The target is a nucleotidyltransferase domain-containing protein from a Candidatus Bathyarchaeota archaeon.

Target sequence: MQALERYYKAKYERFKSLLKWRDQLPELLEAVRSVLPSAEVYVFGSALRNELTANSDVDILVVSDKALGSQRHKLAVAIEEKLRTPLIFEIHLTMKEKLAWYKKHAKELIPAERLVQELIERRNKD

Starting binder sequence: MSVMEALLLAIKYAIQKGDLEKAFLLILFAEDYIAKNPDDPNIEYYKKQLVEFREQMVEKEDKQ

This is the structural model for those sequences.
Amino acid sequence: MQALERYYKAKYERFKSLLKWRDQLPELLEAVRSVLPSAEVYVFGSALRNELTANSDVDILVVSDKALGSQRHKLAVAIEEKLRTPLIFEIHLTMKEKLAWYKKHAKELIPAERLVQELIERRNKD
Amino acid sequence: MSVMEALLLAIKYAIQKGDLEKAFLLILFAEDYIAKNPDDPNIEYYKKQLVEFREQMVEKEDKQ
Repeated sequence: MQALERYYKAKYERFKSLLKWRDQLPELLEAVRSVLPSAEVYVFGSALRNELTANSDVDILVVSDKALGSQRHKLAVAIEEKLRTPLIFEIHLTMKEKLAWYKKHAKELIPAERLVQELIERRNKD
Repeated sequence: MSVMEALLLAIKYAIQKGDLEKAFLLILFAEDYIAKNPDDPNIEYYKKQLVEFREQMVEKEDKQ
């Protein structure tokens, strides 16, 4: 009974972070850059369409010439270990030659840095 | 009224009262129904209502 209640409270705390996923992007960018300094980072998927559910993740594309197939899981784990908030991101690592495939098959692919800049500008106008 | 319509109404009132943890639990039930009943003719309406509720929860959280 108490274990189940703690489980749902943790899911609720994660859900709150998920609702404000844009606020978590600066920490994400810092985590990615600490592991892959020159990586490009994009947001795509249901988060951009306001289609997230309570169990969703925010889809993140990390593009790096160091994202070799055999290393992708290890790199993703290393990035995730740098994050201090509940994990709401699903990190997809790829190399630059595959970026065109993502641009074609993702309905919208937005640089995370652009979204962070928009967040900063919104906060500065307050 | 249907079970889903009653559930959506309960979510609305939980948000209005600021009981966001209750609203979250009820949303989990609504999302589970949607996942298990893809052929329900009102699925897109239910999804749209849940989008609106999530936006309202953000607004309430920002005021707390």

Every structure and binding outcome described here is a computational prediction, not a measurement.

## Design 1: F24->M

The starting binder is the current lead, and its F24, in helix 2, rests against target K11, Y12 and F15. True or false: F24->M is predicted to favor binding.

False; it is predicted to disfavor binding, and no reliable complex emerges. Flexible methionine probably cannot replace a flat ring among the target's aromatic side chains.

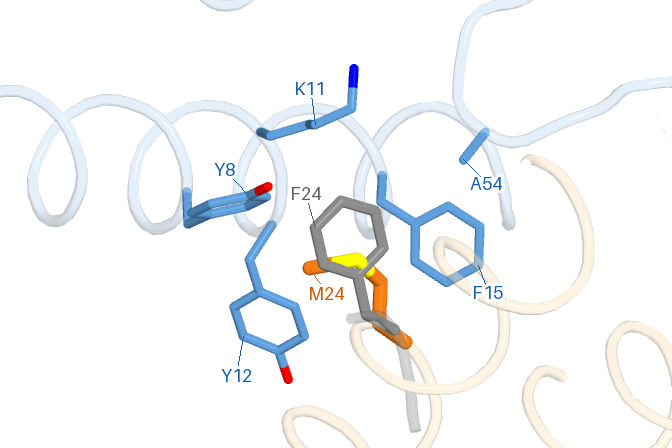
F24->M near target K11, Y12 and F15, with the old side chain gray, the new one orange and target residues blue. In every panel, a dashed line is a polar contact in that particular model; the description keeps to bonds found in a majority of the models.

## Design 2: E21->G

Binder E21, in helix 2, forms a salt bridge with target K9 and touches Y12. Would E21->G bind better or worse than the current lead?

Worse; predicted binding drops, and the pose is uncertain. Glycine leaves no side chain to cover this patch and may also loosen the helix.

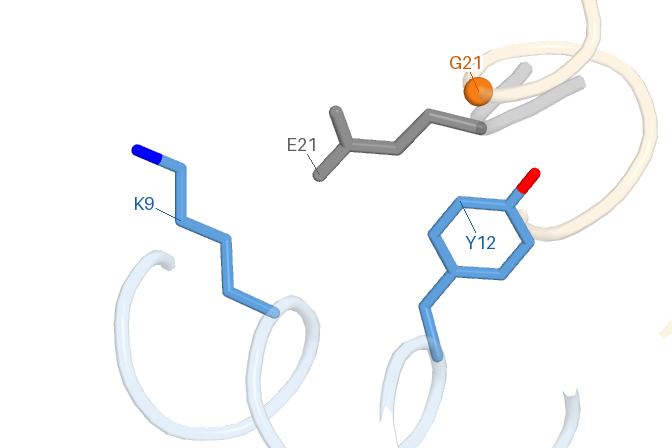
E21->G beside target K9 and Y12.

## Design 3: F24->L

If F24->L replaces the binder ring that meets target K11, Y12 and F15, which way does predicted binding move?

Sharply downward, with no dependable placement on the target. Leucine is hydrophobic too, so shape and aromatic character seem to matter here.

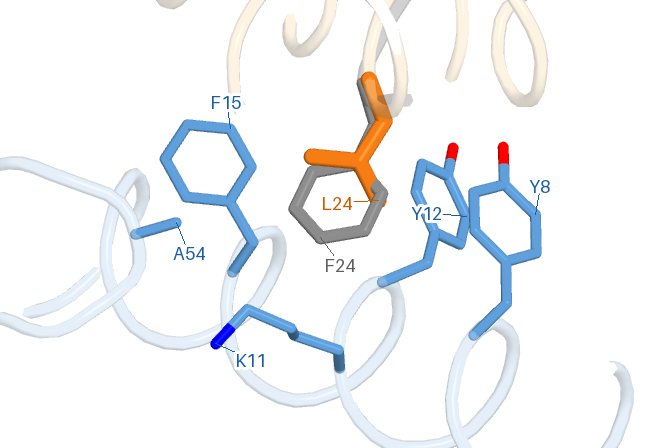
F24->L near target K11, Y12 and F15.

## Design 4: E31->N

Binder E31, in helix 2, touches target loop residues T53 and A54 and hydrogen-bonds to the A54 backbone. Does E31->N tend to improve or spoil binding?

It is predicted to spoil it, leaving the binding mode unresolved. Shorter and uncharged, asparagine may be unable to keep that hydrogen bond.

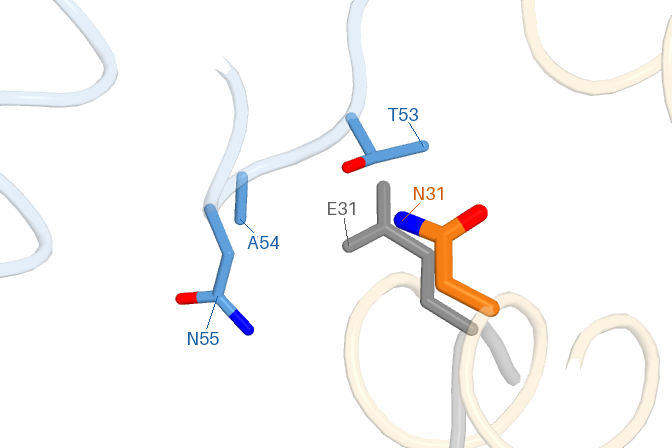
E31->N beside target T53, A54 and N55.

## Design 5: F24->V

Would F24->V, at the binder's contact with target K11, Y12 and F15, make binding worse or better?

Much worse, by prediction, and the complex is poorly defined. Valine is probably too short to span these residues, and its branching suits helices poorly.

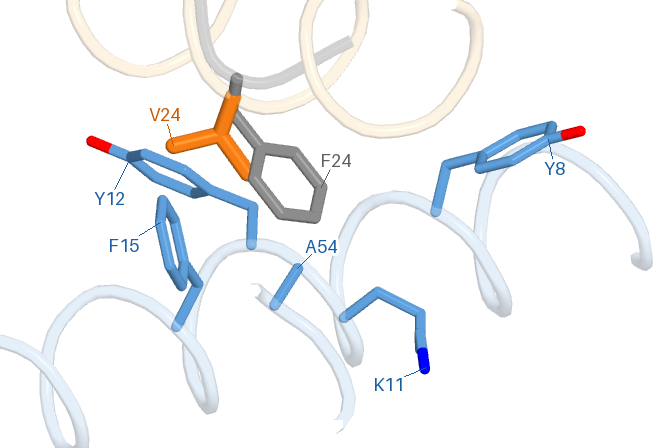
F24->V near target K11, Y12 and F15.

## Design 6: E31->T

If E31->T replaces the binder glutamate lying against target T53 and A54, is the result a stronger or weaker binder?

Weaker, in the prediction, with no trustworthy pose. Threonine can form hydrogen bonds but, like asparagine, probably lacks the reach.

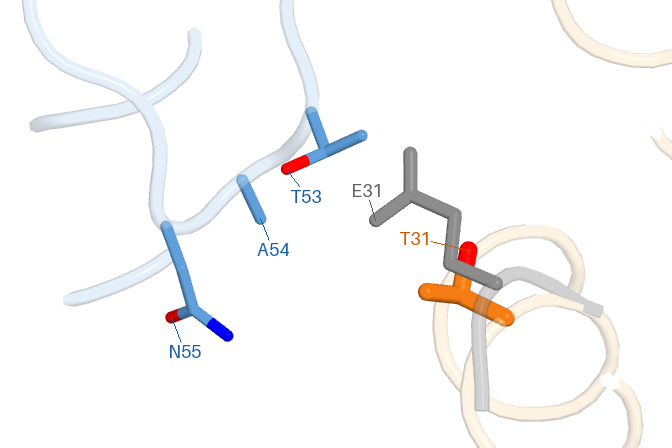
E31->T beside target T53, A54 and N55.

## Design 7: L28->W

Binder L28, in helix 2, leans on target Y8. True or false: L28->W is predicted to favor binding.

False; predicted binding falls, and the binder's position becomes unclear. The large indole ring may crowd a space that leucine fits.

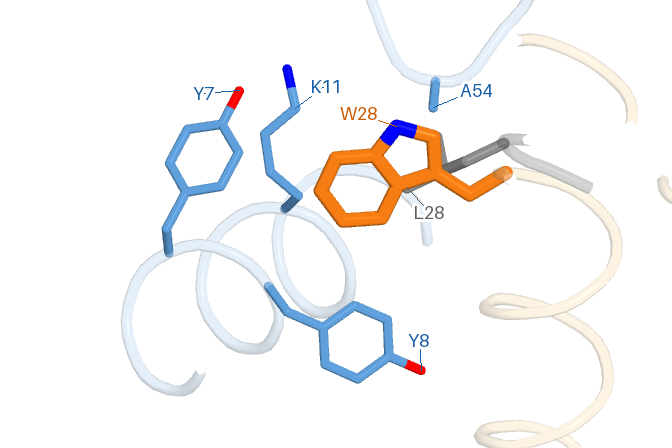
L28->W near target Y7, Y8 and K11.

## Design 8: E31->K

E31->K reverses the charge of the binder residue that hydrogen-bonds to target A54. Would this variant bind better or worse?

Far worse, according to the prediction, which offers no firm pose. Glutamate presumably accepts a hydrogen bond from the backbone NH, something lysine cannot do despite its length.

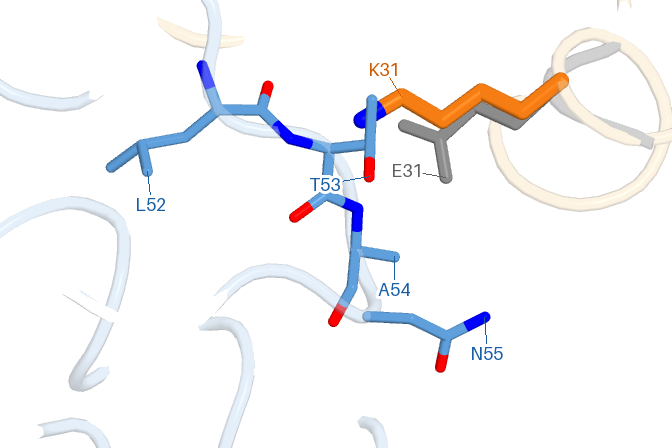
E31->K laid onto the current lead's pose, beside target T53, A54 and N55.

## Design 9: F24->W

Suppose F24->W sets a larger ring where the binder touches target K11, Y12 and F15. Which way does predicted binding move?

Steeply downward, and no convincing complex forms. Aromatic character is evidently not enough: taken together, the four substitutions suggest a site closely matched to phenylalanine's size and shape.

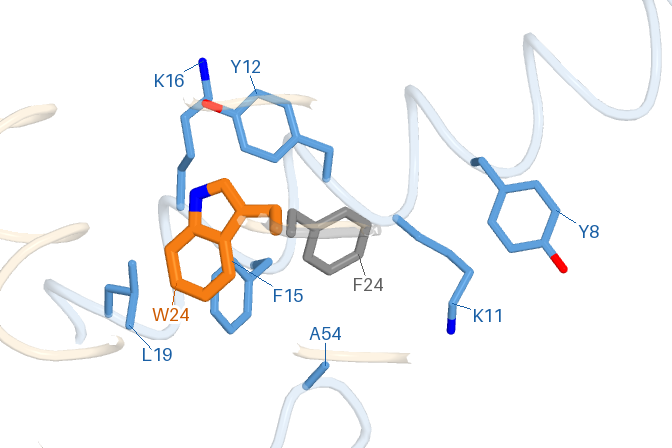
F24->W laid onto the current lead's pose, near target K11, Y12 and F15.

## Design 10: D62->E

Binder D62, in helix 3, forms a salt bridge with target K20. Does D62->E tend to improve or spoil binding?

It seems to do neither; predicted binding is about the same. E62 still touches K20, but the salt bridge disappears, as does the one between binder E61 and target K16. These charge pairs may contribute little.

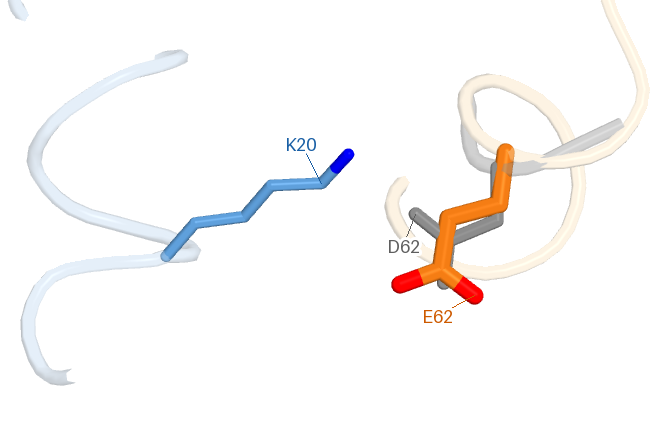
D62->E beside target K20.

## Design 11: V58->Q

Binder V58, in helix 3, sits against target L19. Would V58->Q make the binder worse or better?

Worse, as modelled, with the pose in doubt. A longer, polar side chain is probably a poor partner for leucine.

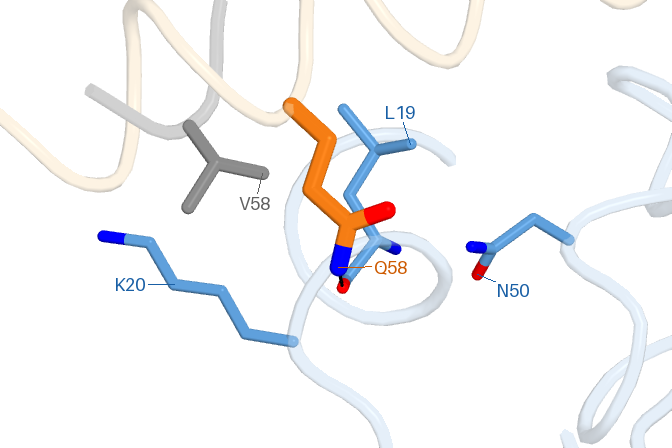
V58->Q near target L19, K20 and N50.

## Design 12: L28->Y

If L28->Y replaces the binder leucine next to target Y8, is the result stronger or weaker?

Weaker, by prediction, and no arrangement is well supported. Both aromatic replacements fare poorly, suggesting limited room for a ring.

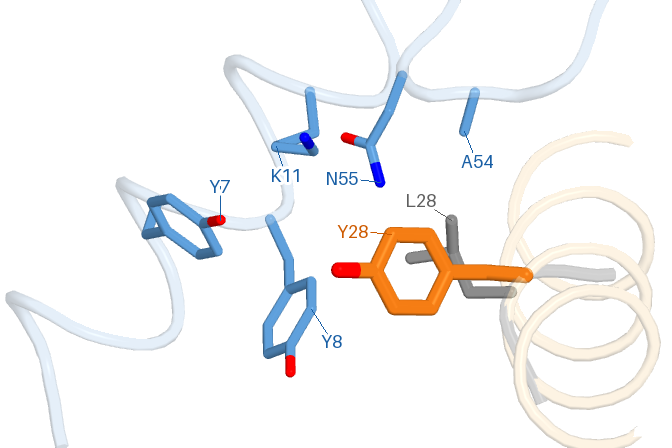
L28->Y near target Y7, Y8 and K11.

## Design 13: M57->R

Binder M57, in helix 3, contacts target F15. True or false: M57->R is predicted to favor binding.

False; it is predicted to disfavor binding, and the binder cannot be placed reliably. Arginine likely brings an unwelcome charge to a hydrophobic contact on a lysine-rich surface.

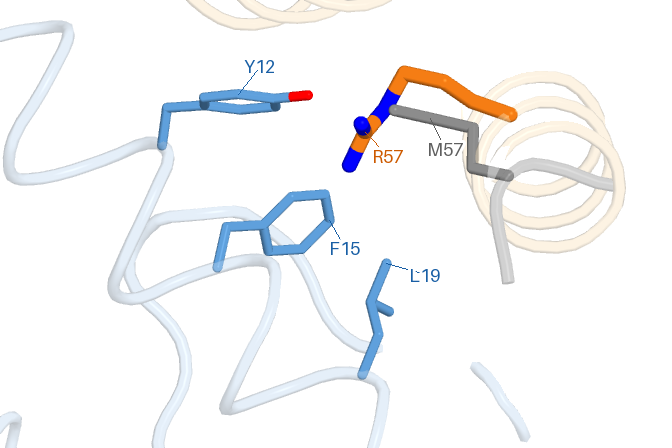
M57->R near target Y12, F15 and L19.

## Design 14: E61->L

Binder E61, in helix 3, forms a salt bridge with target K16. Would E61->L bind better or worse than the current lead?

Far better; predicted binding improves greatly, and this design becomes the current lead. L61 lies against K16. Lysine has a long hydrocarbon stem, and covering it may be worth more than pairing with its charged tip, which water already solvates well.

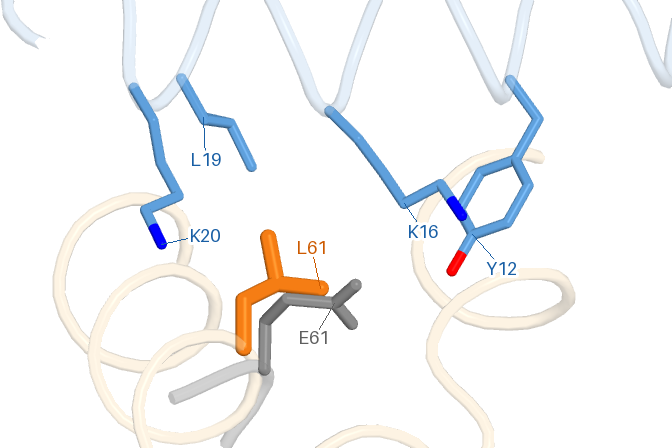
E61->L near target K16, L19 and K20.

## Design 15: E21->Y

The current lead now carries L61, while its E21 still pairs with target K9 and touches Y12. If it acquires E21->Y, which way does predicted binding move?

Upward, and this becomes the current lead, keeping both substitutions. Y21 contacts target Y8, K9 and Y12, although binder E31 loses some of its packing against target A54. Read alongside the glycine result, this suggests that position 21 rewards surface coverage and can do without the salt bridge.

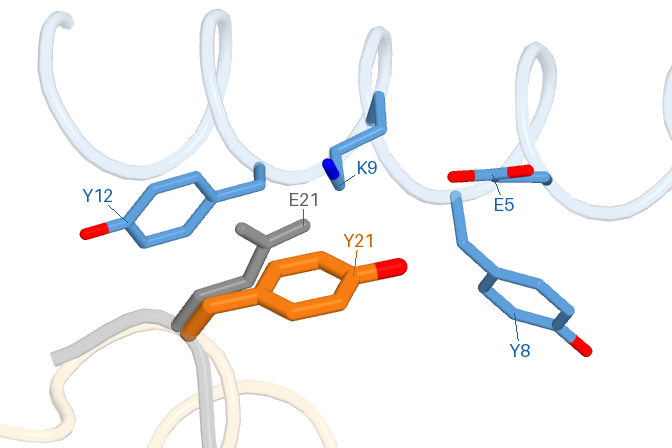
E21->Y near target Y8, K9 and Y12.

## Design 16: E55->D

Binder E55, in helix 3, only grazes target N50. Does E55->D tend to improve or spoil binding?

Apparently neither; predicted binding holds about level, so the current lead keeps E55. D55 gains a hydrogen bond to N50, which may do little more than replace one to water.

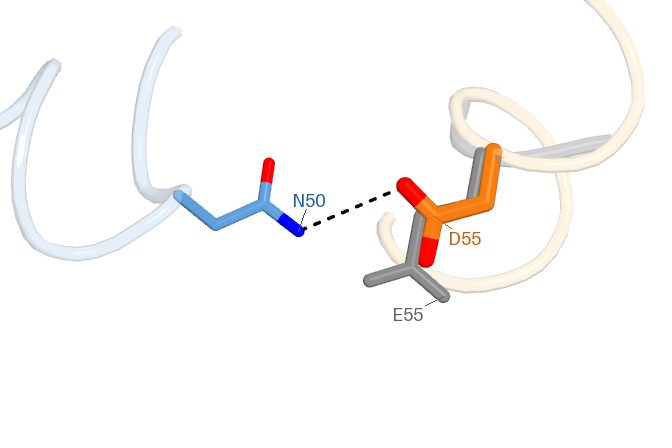
E55->D beside target N50.

## What the target wants

The best design carries E21->Y/E61->L. It has a confidently modelled interface and is predicted to bind far better than the starting binder.

Final binder sequence: MSVMEALLLAIKYAIQKGDLYKAFLLILFAEDYIAKNPDDPNIEYYKKQLVEFREQMVEKLDKQ

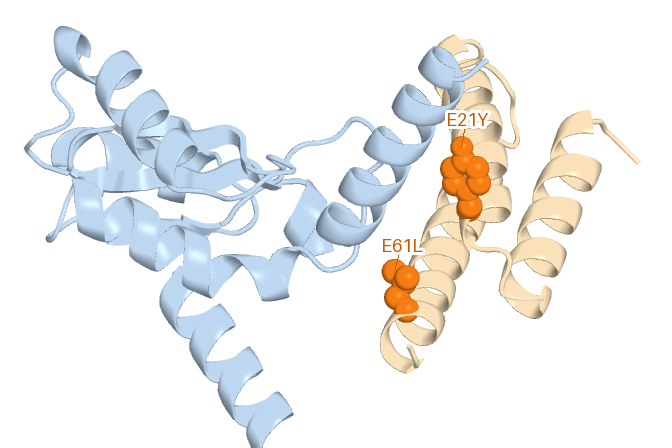
The final complex, with the target pale blue, the binder pale orange and the substituted side chains Y21 and L61 as orange spheres.

The predictions favor broad, well-fitted nonpolar contact with the target helix running from Y8 to L19. On binder helix 2, they favor phenylalanine at 24 against target K11, Y12 and F15, tyrosine at 21 across Y8, K9 and Y12, and leucine at 28 beside Y8. Binder L20 and L25 add contacts but are not varied here.

On binder helix 3, they favor hydrophobic side chains: M57 against target F15, V58 against L19, and L61 against K16 and K20. At the target's loop, glutamate is preferred at binder position 31 for its hydrogen bond to the A54 backbone. Binder R54, also left unvaried, bonds to the backbone of target L52. Positions 55 and 62 appear to tolerate either acidic residue.

The predictions argue against replacing F24, placing glycine at 21 or large rings at 28, shortening E31 or reversing its charge, and putting polar or charged side chains at 57 and 58. They also caution against keeping an acid simply because it faces a target lysine, since both predicted gains trade a salt bridge for packing.